The target is a 4-oxalocrotonate tautomerase domain-containing protein from Patulibacter.

Target sequence: MPILHVRALPTHDPTDVRSVVEGLCEDVAAATGIALAEISVTWTWLAAGHYATGGTAGAAQAEDEHPILVDVLVADRHPQERIERLLLAVADGLGRRTEVTRENVVVTAVPVRSGHVLGRGRIERW

Starting antibody Fv, numbered sequentially along each chain: VH: DVQLKQSGPGLVQPSQSLSITCTVSGFSLTSYRVHWVRQSPGKGLEWLGVIYASGSTDYNAAFISRLTISKDNSKSQVFFKMNSLQANDTGIYYCGRGGPPVDFLYWGQGTSVTVSS VL: DIQMTQTTSSLSASLGDRVTISCRASQDISKFLNWYQQKPDGTVKLLIYYADDLQSGVPSRFSGSGSGTDYSLTISNLEQEDIATYFCQQRFGSQRTFGGGTKLEIK

The two are predicted to dock like this:
Amino acid sequence: MPILHVRALPTHDPTDVRSVVEGLCEDVAAATGIALAEISVTWTWLAAGHYATGGTAGAAQAEDEHPILVDVLVADRHPQERIERLLLAVADGLGRRTEVTRENVVVTAVPVRSGHVLGRGRIERW
Amino acid sequence: DVQLKQSGPGLVQPSQSLSITCTVSGFSLTSYRVHWVRQSPGKGLEWLGVIYASGSTDYNAAFISRLTISKDNSKSQVFFKMNSLQANDTGIYYCGRGGPPVDFLYWGQGTSVTVSS
Amino acid sequence: DIQMTQTTSSLSASLGDRVTISCRASQDISKFLNWYQQKPDGTVKLLIYYADDLQSGVPSRFSGSGSGTDYSLTISNLEQEDIATYFCQQRFGSQRTFGGGTKLEIK
């Protein structure tokens, strides 16, 4: 872990999602020192009209509206500075590779307590 | 090899229309957007607009009343039409292939346009 | 519209020099800035995107830097082929705008 869940509206041009999710893994590893093998990123396309902000549903991904949403499940053992670098790396990584500005990305850290992860057949503790 | 080849008239009378065809190769218009920009002595480089892979368009607000960008995906052609040309529309017009986060990764060779009375 | 200013319109330097070209935006553009090279024959190519990312196939003597409103392009170890005009361009807003250009000449 960390585990990043990305949700976005359809883009005006096809997005190379493989390249984006692989690049985000690398960016998070570089910014935080977390081993690349521990990082997961998923991408979910939201259907047109299935995402509202301020009471308005969006049909397609605008550069400055309907921010791309990212939830980051992350162990609660990391110092605050590392969490901040992680969040910034995700927003910057999307800004490098997609149509949105990094200001049009919302990244939320969701801390996970020790013993609340089952991975590789065992309960993980820290 | 990605190429954008431009055709169209070089000399235009005032108040007439300018039409430029950008013929692309090495990529599909269903996958990549195409931008237009011009370069003039008085105003330098000005972005004019874009046609997205989806067929949607965005225009520079100063040109939206007289500019139309369209395309034919099967012919690999992007069409630029600007009405009511005046002398200050003289310049070199470029098409370019973009893709996030870049507007002009590959450039056409340019079309020199002179508007004279 | 976001105004892009390149205050130096012309610059002369010697072969082997390190040259820095500046570009200022009228507001924070969050590194949504590209650098283009226009050769004397009119051909244009991308050098730098996202302020500091080197485009594939561009020599490593080119580099970009900056954030917020202030950006620069640096050419280390200047070569004859670097004679060109250099433009910055923002894509932070939907209305893309360019700097006025900096013409680089070799002494």

All structures and binding effects described here are computed predictions, not experimental measurements.

What does light-chain D53->L/R91->F do to the starting design?

Result: It ranks far worse. Light-chain D53 originally forms a salt bridge with target R96, and light-chain R91 hydrogen-bonds to the backbone of target E99. Hydrophobic side chains can do neither, which may explain why no reliable pose emerges. The starting sequence remains the working design.

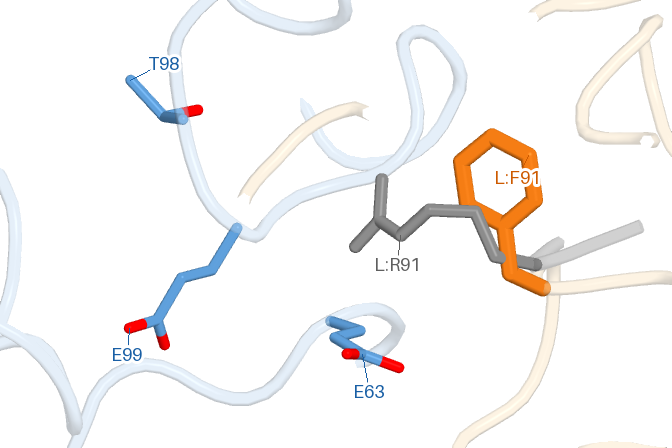
Light-chain R91->F near target E63, T98 and E99, with the old side chain gray, the new one orange and target residues blue. Only one of the repeated predictions is pictured each time, with dashes for its possible hydrogen bonds; only those that persist from model to model count as bonds in the text.

How does heavy-chain R33->M/light-chain F32->A fare?

Result: The pair is predicted to diminish binding sharply and is dropped. Heavy-chain R33 forms salt bridges with target D13 and E99, while light-chain F32 rests against target G95, V100 and T101. Methionine removes the charge and alanine the ring. Either loss could matter, and the complex cannot be modelled with confidence.

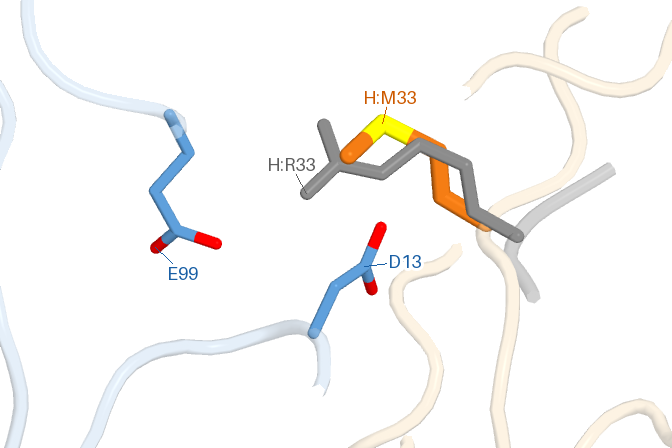
Heavy-chain R33->M beside target D13 and E99.

What happens with heavy-chain R33->H/P100->R?

Result: This design is far inferior by the score and is set aside. Its pose is uncertain. Histidine is short and mostly neutral, probably a poor substitute for arginine beside target D13 and E99. The other replacement puts a long, flexible side chain where a rigid proline lies against target T98 and E99.

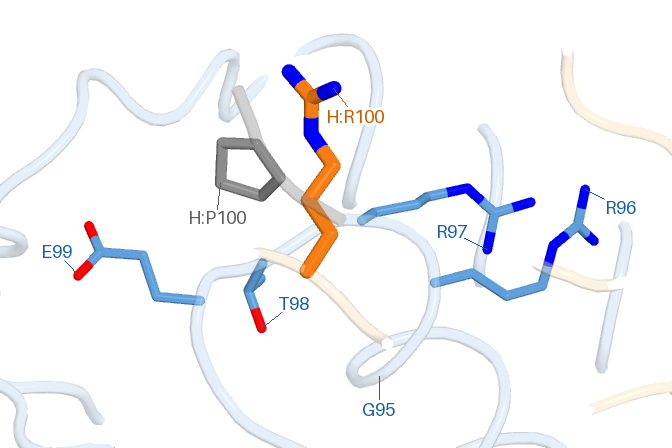
Heavy-chain P100->R with the target stretch from G95 to E99.

What comes of light-chain G93->S/R96->Y?

Result: The pair is expected to enhance affinity and enters the working design. Light-chain G93 only grazes target E63, whereas serine hydrogen-bonds to target E103. Light-chain position 96 trades its salt bridge with target E63 for a tyrosine hydrogen bond. Heavy-chain Y52 now also touches and hydrogen-bonds to E63, and light-chain R91 gains a bond to the target G95 backbone. Hydroxyl donors seem to suit these glutamates, though neither replacement can be credited alone.

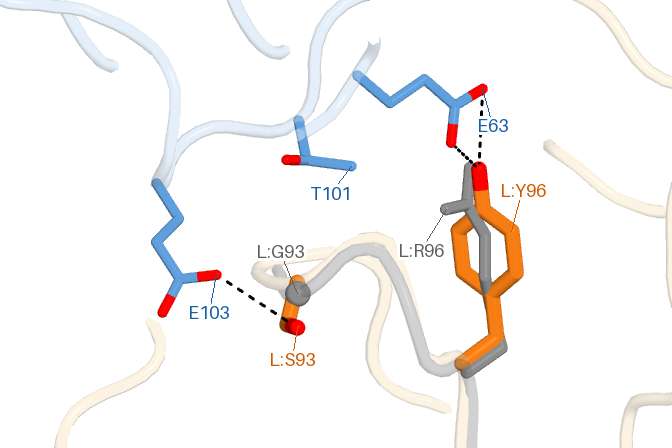
Light-chain G93->S/R96->Y near target E63, T101 and E103, with the old binder overlaid on the new pose.

What is the effect of light-chain F32->R?

Result: It ranks far worse and is not kept. In the working design, the phenylalanine now nestles against target D92, G95, R96 and R102. Arginine touches target T101 instead, and the pose shifts. Heavy-chain R33 and Y52 lose their hold on target E63, which pairs with light-chain R91 but also lies close to the like-charged heavy-chain D103. A positive charge probably fits badly where the ring sits between target arginines.

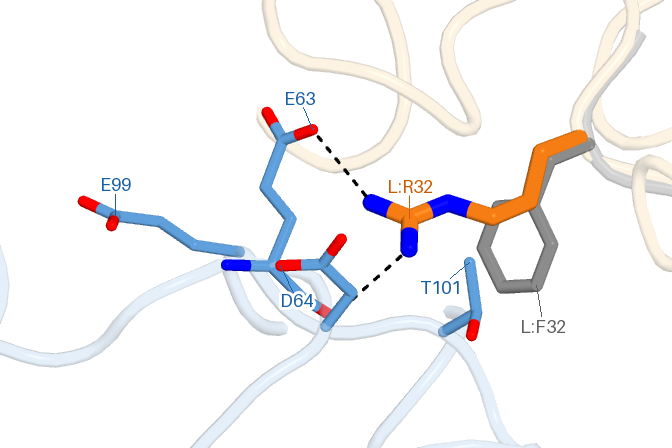
Light-chain F32->R near target E63, D64, E99 and T101, with the old binder overlaid on the new pose.

How does light-chain S30->R/F92->Q compare with the working design?

Result: It is predicted to diminish binding, so it is dropped. Light-chain S30 makes little contact. Arginine there reaches target L88 and forms a salt bridge with target D92, but also meets the positive target R102. Light-chain F92 lies against target R102 and E103, with backbone-to-backbone hydrogen bonds to them. Glutamine still touches and hydrogen-bonds to E103, but loses R102 and the backbone pairing. Those losses, or the repulsion, may outweigh the new salt bridge.

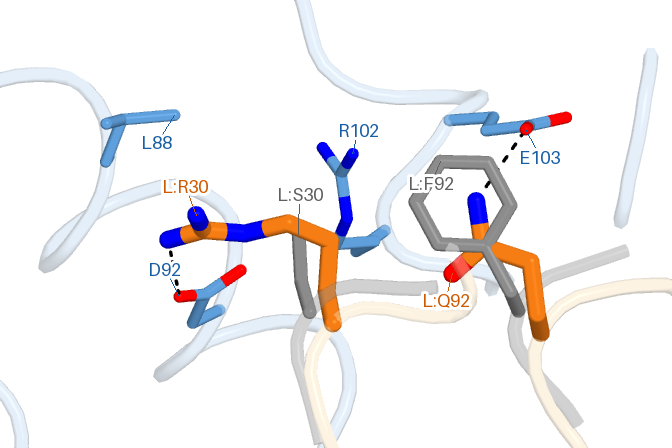
Light-chain S30->R/F92->Q with target L88, D92, R102 and E103.

What does heavy-chain R33->Y/light-chain F32->Y do?

Result: The design is expected to reduce affinity greatly and is discarded. No dependable pose is found. Heavy-chain R33 in the working design bridges to target D13, E63 and E99, an acidic cluster whose charge tyrosine cannot offset. Adding a hydroxyl to light-chain F32 looks milder, but could crowd the helix around target G95. The pairing leaves that possibility unresolved.

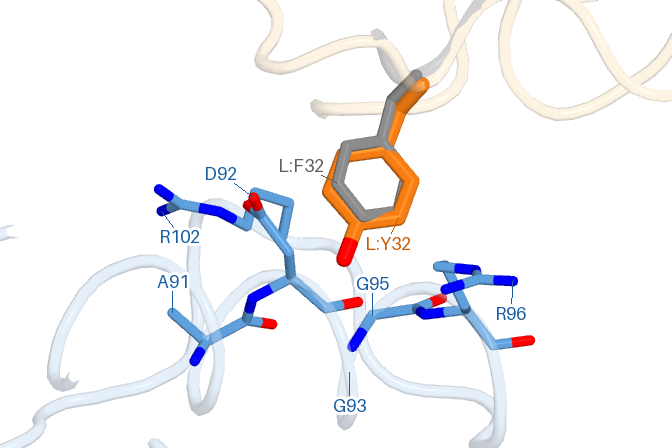
Light-chain F32->Y overlaid on the earlier pose, near target D92, G95, R96 and R102.

Where does light-chain S30->E/S94->T rank?

Result: It ranks far worse, and the working design stands. Light-chain S30 only brushes target D92 and R102, while light-chain S94 sits against target E63. Glutamate might be repelled by D92, and threonine's extra methyl group might crowd E63. Without a trustworthy pose, these remain guesses.

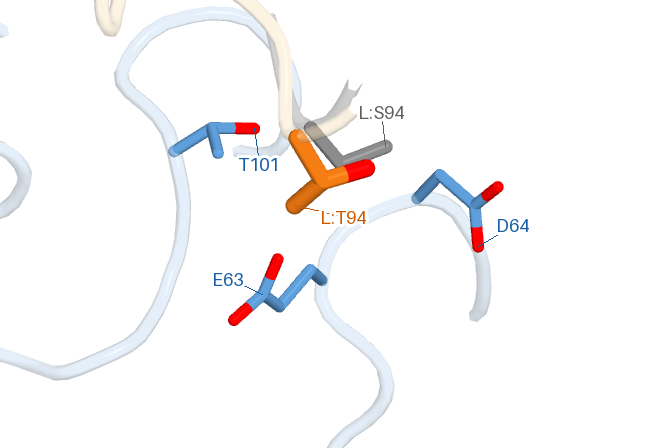
Light-chain S94->T overlaid on the earlier pose, near target E63, D64 and T101.

What follows from heavy-chain S31->E?

Result: This replacement is superior by the score and joins the working design. Serine and glutamate alike only skim target D13 and P14 from the first heavy-chain binding loop. The contacts do not explain the gain.

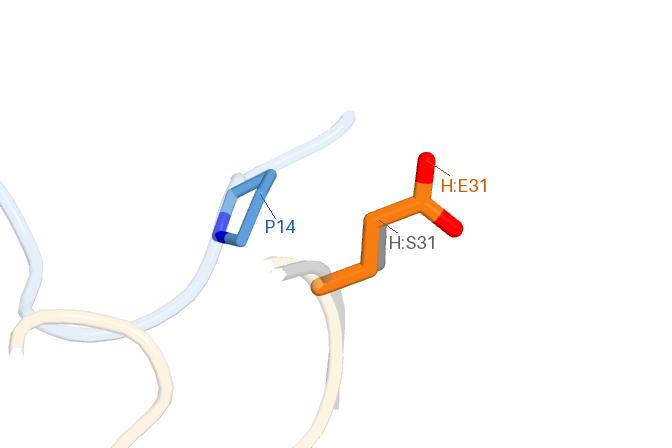
Heavy-chain S31->E near target P14.

How does heavy-chain D58->S/light-chain Q95->R perform?

Result: The pair is predicted to boost binding and is carried forward. Heavy-chain position 58 has no consistent target contact before or after. Light-chain Q95 has none either, and arginine there just reaches target D64. Together the replacements make the binder more positive, which may suit the acidic loop holding target E63 and D64, although no new salt bridge appears.

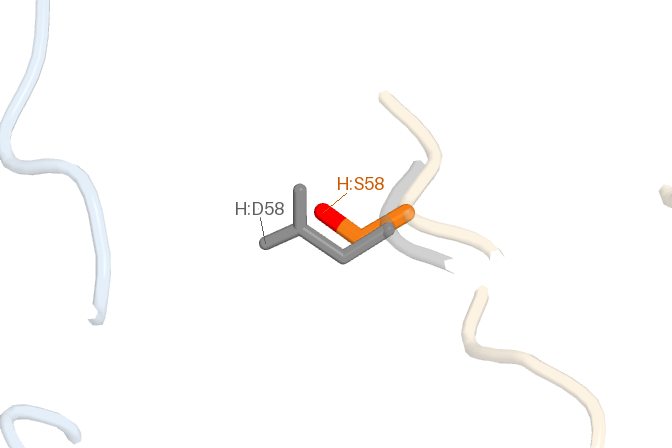
Heavy-chain D58->S, with no target residue close enough to be drawn.

What happens with heavy-chain Y52->N/light-chain S93->N?

Result: It is far inferior by the score and is not adopted. Heavy-chain Y52 lies against target H12 and E63 and hydrogen-bonds to E63, while light-chain S93 bonds to target E103. Asparagine can also donate hydrogen bonds, but is shorter than tyrosine and bulkier than serine. The altered geometry may be why the binder cannot be placed reliably.

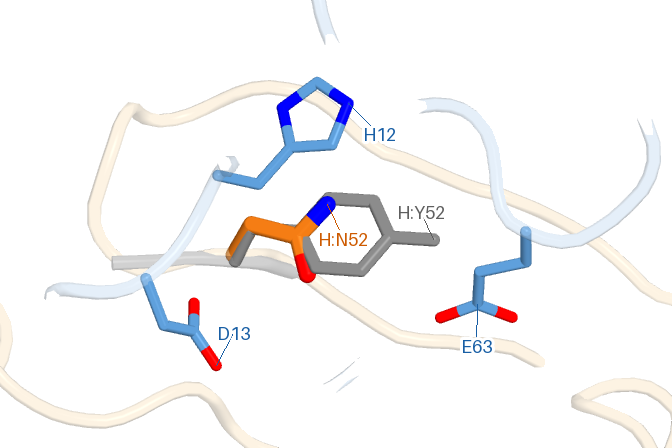
Heavy-chain Y52->N overlaid on the earlier pose, near target H12, D13 and E63.

What comes of heavy-chain R33->N/light-chain F32->R?

Result: A large reduction in affinity is expected, and the pair is dropped. The pose is unresolved. Asparagine cannot reproduce the salt bridges from heavy-chain R33 to target D13, E63 and E99. Light-chain F32->R again removes the ring beside target R96 and R102. Since that replacement ranks far worse alone, it could account for this outcome too.

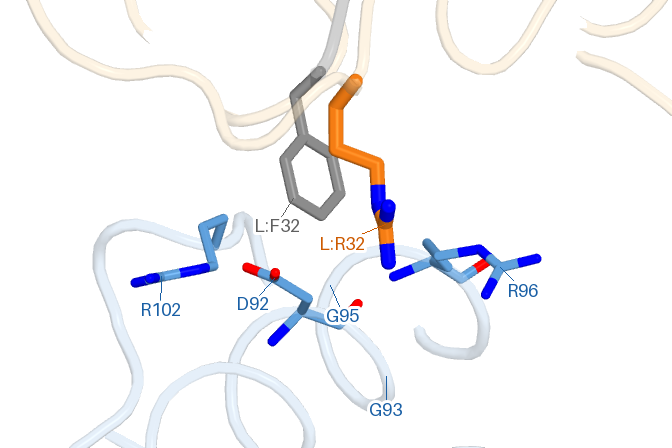
Light-chain F32->R overlaid on the earlier pose, near target D92, G95, R96 and R102.

How does light-chain S30->W/F32->E fare?

Result: It ranks far worse, yields no convincing pose and is set aside. Tryptophan adds bulk where serine scarcely meets target D92 and R102. Glutamate might seem suited to target R96 and R102, but it gives up the ring's broad contact and brings negative charge near target D92. Reversing the charge tried at light-chain position 32 offers no rescue in this combination.

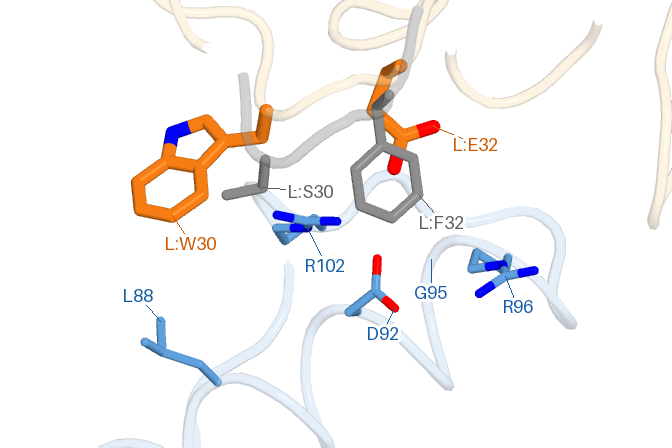
Light-chain S30->W/F32->E with target L88, D92, G95, R96 and R102.

What is the effect of light-chain S30->K/Y50->D?

Result: The design is predicted to diminish binding greatly and is not kept. Light-chain Y50 leans on target R96, and aspartate offers an opposite charge but little surface. Lysine, replacing the lightly engaged light-chain S30, could encounter target R102 as well as D92. Lost packing or repulsion may be responsible, but the modelled pose is too uncertain to tell.

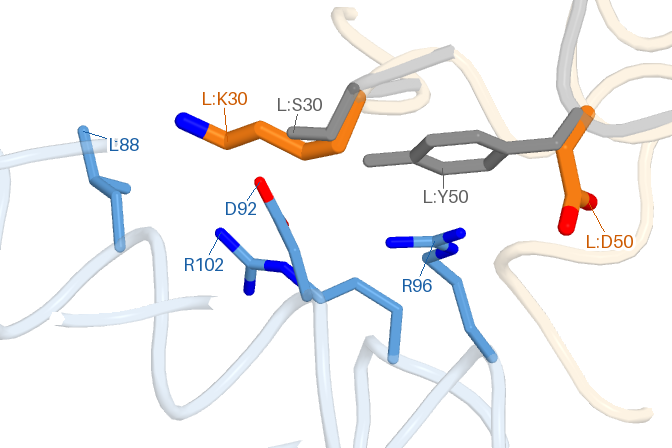
Light-chain S30->K/Y50->D overlaid on the earlier pose, near target L88, D92, R96 and R102.

What does heavy-chain Y52->N/light-chain Y96->H do?

Result: It ranks about the same, so the working design is unchanged. Asparagine keeps target H12 but loses E63. Light-chain Y96 by now only grazes target E63 and T101, and histidine makes no lasting contact. Heavy-chain R33 also loses E63, and heavy-chain A53 loses target D13. Possibly in compensation, heavy-chain Y32 settles against target D13 and P14, and the R33 backbone bonds to D13. Heavy-chain Y52->N is thus tolerated here, which casts suspicion on light-chain S93->N in the earlier pairing without isolating it.

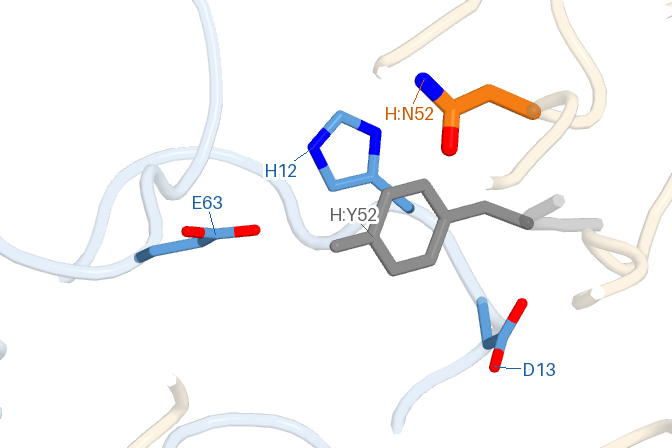
Heavy-chain Y52->N with target H12, D13 and E63.

How does light-chain R91->Y/F92->I compare?

Result: It is far inferior by the score and is discarded. Light-chain R91 hydrogen-bonds to the backbone of target G95 and T98, which tyrosine is unlikely to match. Isoleucine removes the light-chain F92 ring from target R102 and E103, and its branching might disturb the backbone pairing with E103. No reliable pose is available to distinguish these explanations.

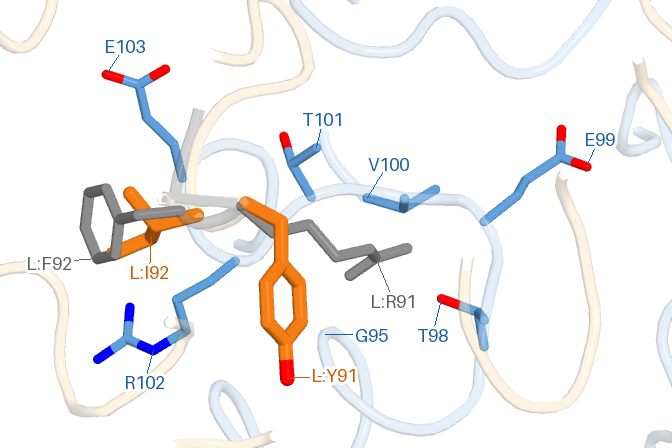
Light-chain R91->Y/F92->I overlaid on the earlier pose, near target G95, T98, R102 and E103.

The best design overall combines heavy-chain S31->E/D58->S with light-chain G93->S/Q95->R/R96->Y. It ranks far better than the start, and its interface is predicted with confidence.

Final sequence: VH: DVQLKQSGPGLVQPSQSLSITCTVSGFSLTEYRVHWVRQSPGKGLEWLGVIYASGSTSYNAAFISRLTISKDNSKSQVFFKMNSLQANDTGIYYCGRGGPPVDFLYWGQGTSVTVSS VL: DIQMTQTTSSLSASLGDRVTISCRASQDISKFLNWYQQKPDGTVKLLIYYADDLQSGVPSRFSGSGSGTDYSLTISNLEQEDIATYFCQQRFSSRYTFGGGTKLEIK

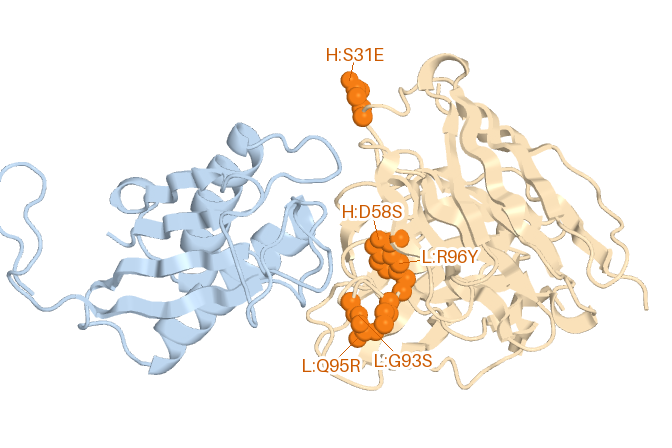
The whole final complex, with the target pale blue, the binder pale orange and side chains that differ from the start as orange spheres.

Against this target, the predictions favor a long, positive side chain at heavy-chain 33, facing target D13, E63 and E99. They also favor arginine at light-chain 91, donating hydrogen bonds to the target backbone at G95 and T98. Every design replacing either arginine ranks far worse, though always alongside another replacement.

Around target G95, R96, R102 and E103, the favored side chains are aromatic: light-chain F32, Y50 and F92. The evidence is most direct for F32. Heavy-chain P100 and P101 add compact packing along target R96 to T98, while the backbone of heavy-chain A53 and S54 holds target D13 and H12.

Small hydroxyl-bearing residues suit light-chain 93 and 94, beside target E103 and E63. Heavy-chain Y52 also engages E63, but appears replaceable together with light-chain Y96. At the margins, the predictions favor heavy-chain E31, and heavy-chain S58 paired with light-chain R95.

They argue against neutralizing heavy-chain R33 or light-chain R91, swapping the contacting light-chain rings for charged or small residues, and placing large or charged side chains at light-chain 30, where target D92 and R102 present opposite charges close together.